Designing a nanobody against a DUF1579 domain-containing protein

The target is a DUF1579 domain-containing protein from the Terrabacteria group: MDQPTAEEALRRLEPLVGEWSLEASGPDGLPWPGNARATIEWHDSGAHLIERSTVDMPESPGGDGGDTAPPSSGNAISIMGCDAANDTYVRLHSDERGICRVYQMSIDEREWKLWREGEPFPQRFTATISEDGNTITGHWVHKTPDGQWETDIREVFRRVT

The starting binder is a nanobody: QLQLVESGGGLVQPGGSLRLSCAASGFIFSNFELAWVRQPHGKGLEYIATINHFGSFIWYSDSVKGRFTISRDNAKNTLYLQMNSLKPEDTAMYYCAKTYESEHFPFAYFYKGQGTQVTVSS

Modelled complex:
Amino acid sequence: MDQPTAEEALRRLEPLVGEWSLEASGPDGLPWPGNARATIEWHDSGAHLIERSTVDMPESPGGDGGDTAPPSSGNAISIMGCDAANDTYVRLHSDERGICRVYQMSIDEREWKLWREGEPFPQRFTATISEDGNTITGHWVHKTPDGQWETDIREVFRRVT
Amino acid sequence: QLQLVESGGGLVQPGGSLRLSCAASGFIFSNFELAWVRQPHGKGLEYIATINHFGSFIWYSDSVKGRFTISRDNAKNTLYLQMNSLKPEDTAMYYCAKTYESEHFPFAYFYKGQGTQVTVSS
């Protein structure tokens, strides 16, 4: 029955704070050939997190080194906050392609989850935060035509010291 | 299971036209951004065109811009590439590709089909 204070709810976001190097692999386990980086920090108000991320693709994905690739969506921003009275968290993601998506979110020191349930784009992300807080390991799932969920991409966040 | 089946390739003279199709199954087509990639003989894969899930954002490589048109029909689960003013340097295996759905990696990793050959020769 107890609702968290705003401070208690915001404190649950702290495991995400930092500078992160991101790696990805497909459902077959083959690694991503490019690099991504994210910085997650408190806004000056202390009331929400701001994530800024970039993708660096020095090589052609999936192949033997073609030298032309589409522009990445590489300058993305995400905002994460909470409604402590309802014990709920939200993530807004926006990138240079004009994509703007709102996810429901949950977070504690061990798990981080994002989801959107509505059509046309139901998406889910589930991740585990390592005991030392320096590695976040997760995956995105997509819905198949028969209504099942299958892993789409795996992601690993490694804290940059 | 997830399948991407390319068709429409063939032998064509320089200046000619071809229309490639890609039939998709095993995933919810409208939820994914798609691409055409090609592999010229003895070279790596080259992205040539991408299209987002609504067709509101489209990218072309400089090598095909103005000559090729990517499009999708979400009701038919089909991706298209209209190729005009074809040149010998367009000779390659052409693949349809599904990108992975992630905030951070929208075009950097993909699943591709088996391809369809386009040969442009005089």
């Amino acid at each position: 029955m107890d609702q968290p204070t705003a401070e208690e709810a915001l404190r649950r976001l702290e495991p995400l704070v930092g500078e992160w190097s991101l790696e990805a692999s497909g459902p077959d386990g083959l690694p991503w050939p490019g690099n991504a980086r994210a910085t997650i920090e408190w806004h000056d108000s202390g009331a929400h997190l701001i994530e800024r991320s970039t993708v660096d693709m020095p090589e052609s994905p999936g192949g033997d080194g073609g030298d032309t690739a589409p522009p990445s969506s590489g300058n993305a921003i995400s905002i994460m906050g909470c409604d402590a009275a309802n014990d709920t968290y939200v993530r807004l993601h926006s990138d240079e392609r004009g994509i703007c998506r709102v996810y429901q979110m949950s977070i504690d020191e061990r798990e981080w989850k994002l989801w959107r349930e509505g059509e046309p784009f139901p998406q889910r992300f589930t991740a585990t935060i390592s005991e030392d807080g320096n590695t976040i390991t997760g995956h995105w799932v997509h819905k198949t035509p028969d209504g099942q969920w299958e892993t789409d991409i795996r992601e690993v966040f490694r804290r940059v010291t | 299971q997830l399948q991407l089946v390319e068709s429409g390739g063939g032998l064509v003279q320089p200046g000619g036209s071809l229309r490639l199709s890609c039939a998709a199954s095993g995933f919810i087509f409208s939820n994914f951004e798609l691409a055409w990639v090609r592999q010229p003989h003895g070279k790596g894969l080259e992205y040539i065109a991408t299209i987002n899930h609504f067709g509101s954002f489209i990218w072309y490589s400089d090598s095909v811009k103005g000559r090729f048109t990517i499009s999708r029909d979400n009701a038919k689960n089909t991706l298209y590439l209209q190729m005009n003013s074809l040149k010998p340097e367009d000779t390659a295996m052409y693949y349809c590709a599904k990108t992975y759905e992630s905030e951070h990696f929208p075009f950097a990793y993909f699943y591709k089909g088996q391809g369809t050959q386009v040969t442009v020769s005089s």

Residues are numbered sequentially along each chain, not by an antibody scheme. At the site, the target's strands present nonpolar Leu22, Ala24 and Phe157 alongside charged Glu51, Arg91 and Arg101, while its loops contribute Trp32, Pro70, Arg97 and Phe121. All structures and effects here come from computation, not from experiment. Each mutant is made from, and compared with, the best design so far, called the incumbent.

The first mutant combines E101R, F107W, Y109R and F110I, and scores below the starting design, which stays the incumbent. No reliable bound structure emerges. Binder Glu101 originally forms a salt bridge with target Arg101, so charge reversal is a plausible cause, though the other edits may contribute.

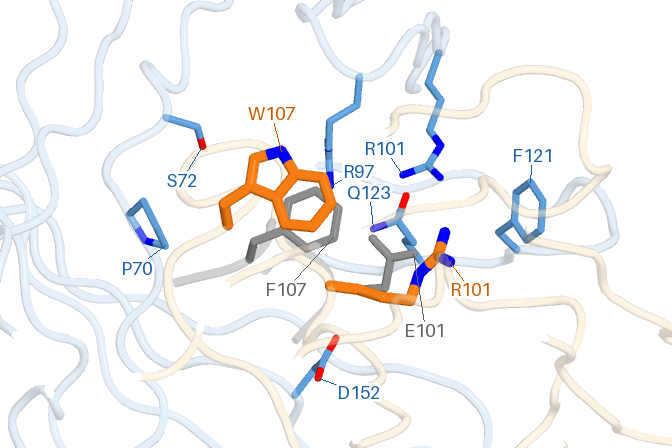
F107W and E101R near target Pro70, Arg101 and Asp152, with old side chains gray, new ones orange and target residues blue. Each close-up shows one of several predicted models, with close polar atoms joined by dashes; the discussion ignores those that don't recur across predictions.

With I28P, N31Y and P106Y, predicted binding is essentially unchanged, and the incumbent stays. Binder Tyr106 gains a hydrogen bond to target Glu96, while binder position 31 loses one to the backbone of target Pro120. Gains and losses may cancel.

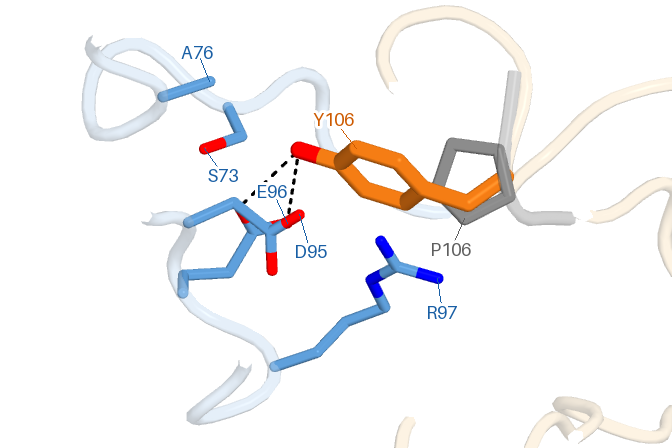
P106Y beside target Asp95, Glu96 and Arg97.

F57I, P106Y and A108I together score above the incumbent and are carried forward. Binder Tyr106 keeps proline's contacts with target Ser73 and Arg97 and adds Asp95 and Glu96. Binder Ile108 reaches target Val55 and Met57, suitable nonpolar partners, where alanine met Trp32. This packing may outweigh a looser hold on target Arg97, which binder Ile57 only grazes and which loses its salt bridge to binder Glu33.

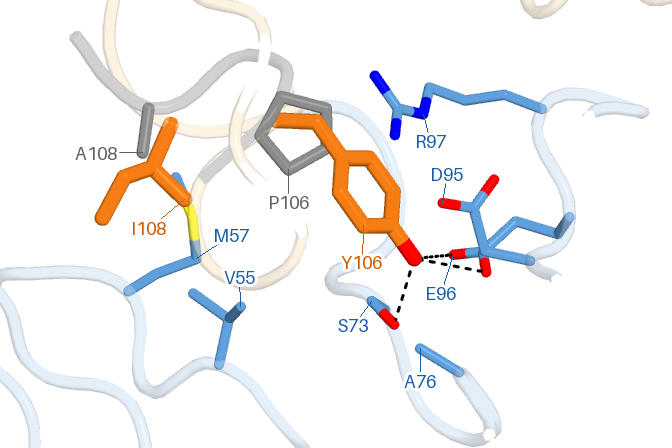
P106Y and A108I with target Val55, Met57, Glu96 and Arg97.

The mutant with F105P, F107Y and I108E scores far below the incumbent. It cannot be placed reliably on the target. Proline removes the ring that lies against target Leu22, Ala24 and Ala36, and glutamate would bring a charge beside target Val55 and Met57; either could be costly.

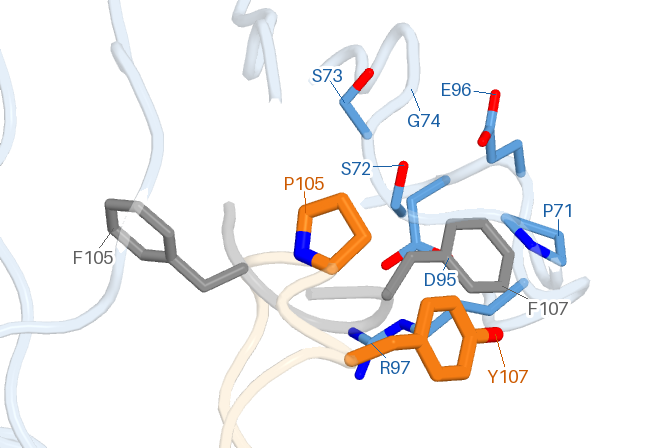
F105P and F107Y with target Ser73, Glu96 and Arg97.

Combining N31M, F32N, W59Y and Y109F is predicted to impair binding severely. Again there is no trustworthy complex to inspect. Possible losses include binder Asn31's hydrogen bond to the backbone of target Pro120 and binder Trp59's broad contact with the target loop from Thr68 to Pro71.

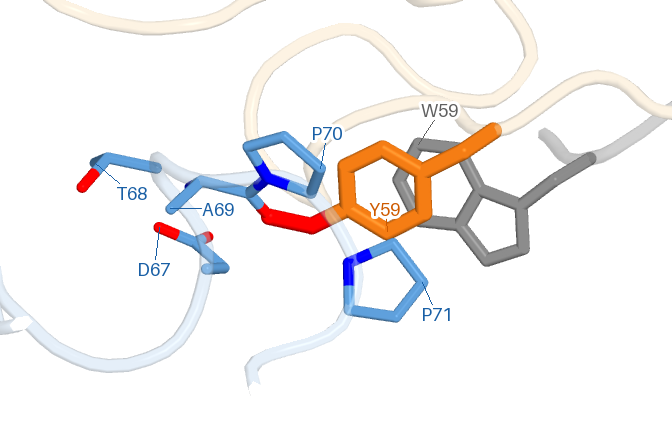
W59Y beside the target loop from Asp67 to Pro71.

I28Y, N31F and H104Y are predicted to improve binding, and this mutant becomes the incumbent. Binder Tyr104 retains histidine's packing against target Leu22 and Phe157 and its hydrogen bond to Glu51, and adds another to Arg91. A ring tipped with a hydroxyl seems well matched to this mixed surface. Binder Tyr28 spreads over target Pro120, Phe121 and Lys143 to Pro145, while binder Phe31 trades the hydrogen bond to target Pro120 for packing. The individual contributions cannot be separated.

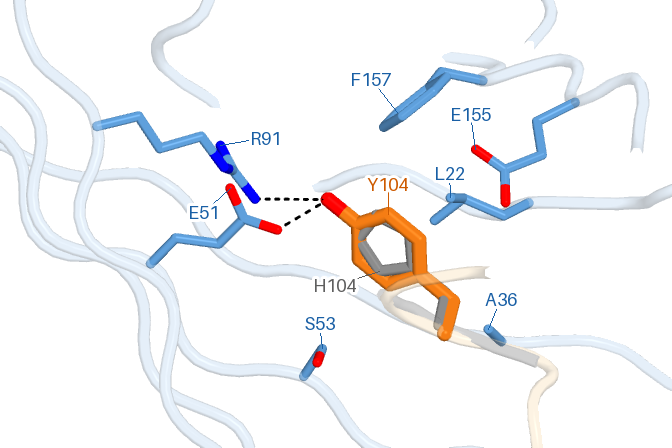
H104Y among target Leu22, Glu51, Arg91 and Phe157.

Next come E33R, Y100I, E103L and F107W, which score below the incumbent. Binder Leu103 still touches target Arg91 but cannot form glutamate's salt bridge, and binder Arg33 brings a like charge near target Arg97, scarcely touching it. Binder position 100 also loses contact with target Asp152. Poorer charge matching is a likely explanation.

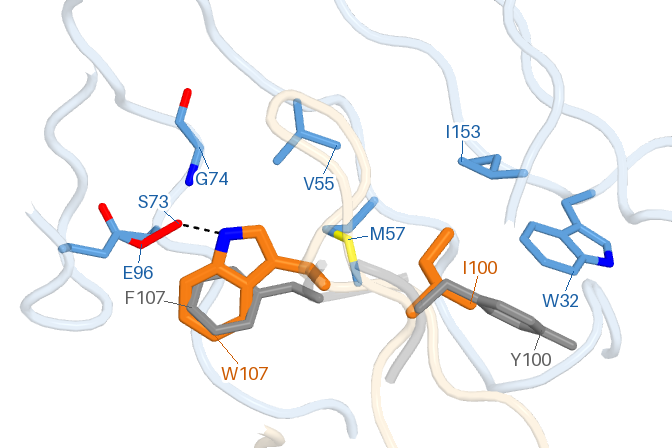
F107W and Y100I with target Trp32, Val55, Ser73 and Ile153.

E103W, Y106E and F107L impair predicted binding. Binder Trp103 packs widely and hydrogen-bonds to target Tyr103, but target Arg91 loses both its salt bridge and its hydrogen bond with binder Tyr104. Binder Glu106 pairs with target Arg97 at the expense of tyrosine's hydrogen bonds to target Ser73 and Glu96. The new contacts apparently do not repay these losses.

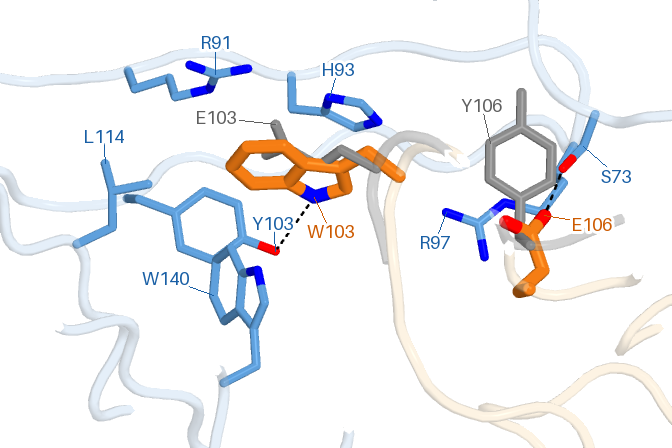
E103W and Y106E with target Arg91, Arg97, Tyr103 and Trp140.

A mutant carrying Y104W, F105L and Y109W scores below the incumbent. Binder Trp104 reaches more of the target's aromatic residues but lacks the hydrogen bond to Arg91. Binder Leu105 no longer reaches target Leu22 or Ile153, and binder Trp109 gives up hydrogen bonds to the target backbone at Pro33 and Gly34. Any of these could offset the added packing.

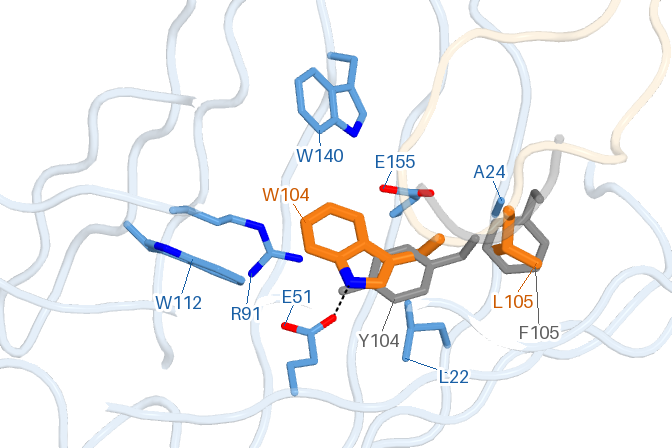
Y104W and F105L with target Leu22, Glu51, Arg91 and Trp112.

H53W, S102H and F105N put the design far below the incumbent. The nanobody shifts on the target, and binder Asn105 touches only target Trp32, leaving the patch around Leu22, Ala24 and Ala36 that phenylalanine covered. A small polar side chain probably suits that patch poorly, and binder His102's new packing on target Trp32 and Trp140 does not rescue the mutant.

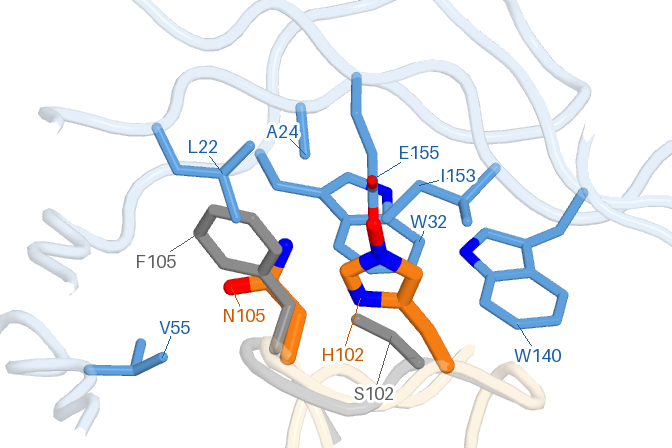
F105N and S102H with target Leu22, Ala24, Trp32 and Glu155.

For Y100H, Y106D and I108Q, the prediction is a large loss of binding. Binder Asp106 keeps only a contact with target Arg97, dropping the hydrogen bonds to Ser73 and Glu96. Binder Gln108 loses target Val55, and binder His100 loses target Ile153, although it hydrogen-bonds to Asp152. Smaller or more polar side chains seem to sacrifice useful packing here.

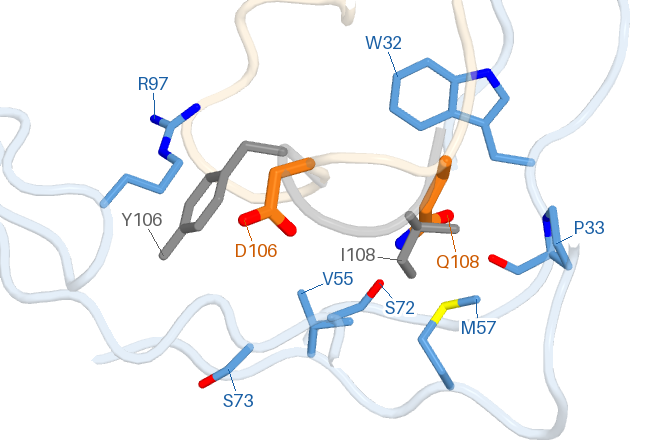
Y106D and I108Q with target Val55, Met57, Ser73 and Arg97.

Y28S, F31M and F105L score far below the incumbent. Each removes an aromatic ring. Binder Ser28 only brushes the loops that tyrosine covered, and binder Met31 loses target Pro120. Binder Leu105 still packs around target Leu22 and Ala36, so the losses at binder positions 28 and 31 may matter more.

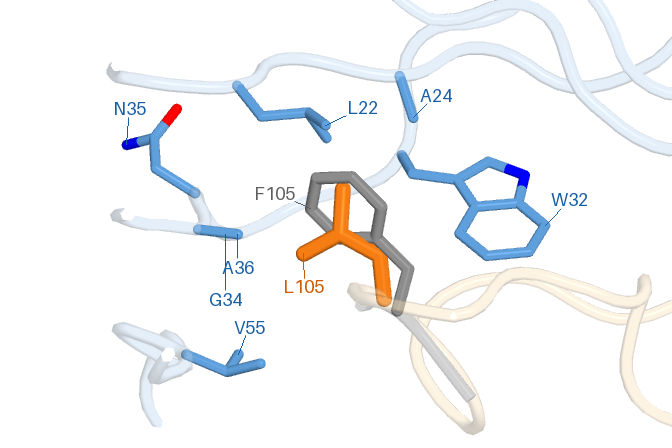
F105L among target Leu22, Ala24, Trp32 and Ala36.

Introducing Y28G, T50A and I57L is predicted to impair binding. Binder Gly28 retains just a faint contact with target Pro145. Binder Thr50 had little contact to lose, and binder Leu57 meets target Arg97 as isoleucine did, making the missing tyrosine ring the likeliest cause.

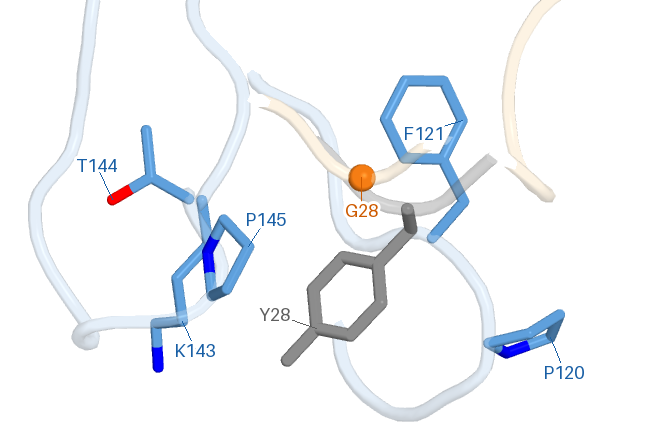
Y28G beside target Pro120, Phe121 and Pro145.

The combination Y28L, I57K, F105Y and Y109I scores far below the incumbent. Without a dependable bound structure, contacts cannot explain why. The ring at binder position 28 is gone, however, and binder Lys57 would put a positive charge beside target Arg97.

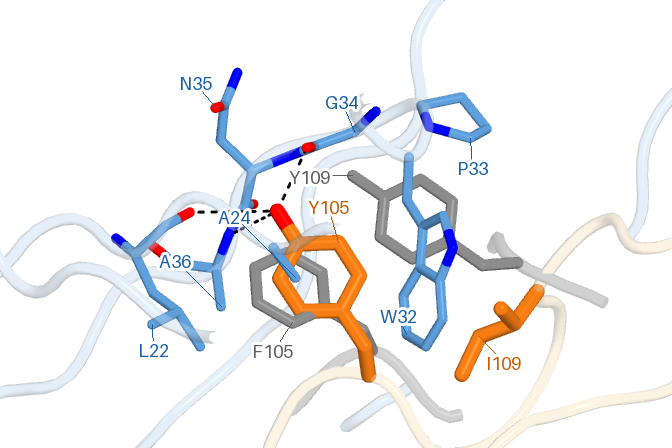
F105Y and Y109I with target Leu22, Trp32, Pro33 and Gly34.

H53P, E101D, F105Y and Y109I score far above the incumbent and are all kept. Binder Tyr105 still packs on target Ala24 and Ala36 and now hydrogen-bonds to the target backbone at Leu22, Gly34 and Ala36. Binder Asp101 preserves the salt bridge to target Arg101, trading a backbone hydrogen bond to Asp152 for packing on Phe121 and a hydrogen bond to Gln123. Binder Pro53 stays against target Ile99, while binder Ile109 makes no lasting contact. The previous mutant shares F105Y and Y109I, so the opposite outcomes depend on the accompanying edits: a poor combination does not condemn each of its parts.

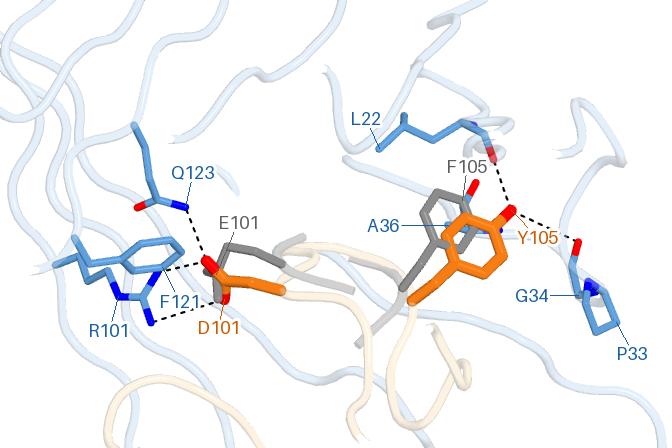
F105Y and E101D with target Leu22, Gly34, Ala36, Arg101 and Gln123.

This mutant is the best overall and scores far above the start. It carries I28Y, N31F, H53P, F57I, E101D, H104Y, F105Y, P106Y, A108I and Y109I.

Its sequence is: QLQLVESGGGLVQPGGSLRLSCAASGFYFSFFELAWVRQPHGKGLEYIATINPFGSIIWYSDSVKGRFTISRDNAKNTLYLQMNSLKPEDTAMYYCAKTYDSEYYYFIIFYKGQGTQVTVSS

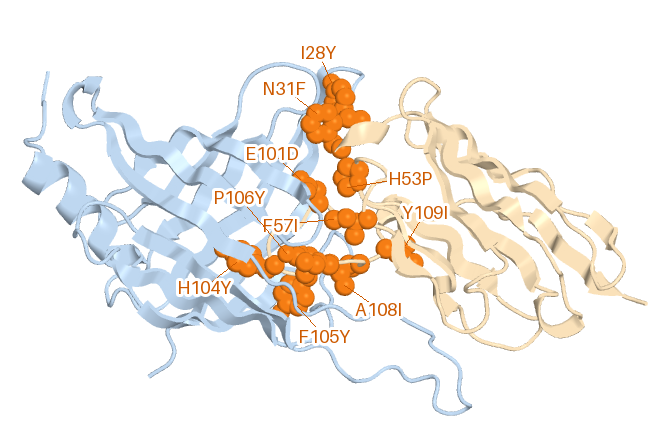
The final complex, with the target pale blue, the binder pale orange and side chains that differ from the start as orange spheres.

Against this target, the predictions favor an interface carried by binder positions 100 to 108. Tyrosines at 104 and 105 combine packing with hydrogen bonds, a tyrosine at 106 covers target Asp95 to Arg97, and a nonpolar side chain appears to suit 108. Acidic residues at binder positions 33, 101 and 103 pair with target Arg97, Arg101 and Arg91, respectively. Aromatic rings at binder positions 28 and 31 cover target Pro120 and Phe121, and binder Trp59 lies against target Pro70, whereas binder Tyr109 can be given up in at least one combination. Because the edits come in groups, these preferences are inferences. The predictions disfavor positive charges facing the target's arginines, loss of the polar contacts to target Arg91, and small or non-aromatic replacements for the rings at binder positions 28, 105 and 106.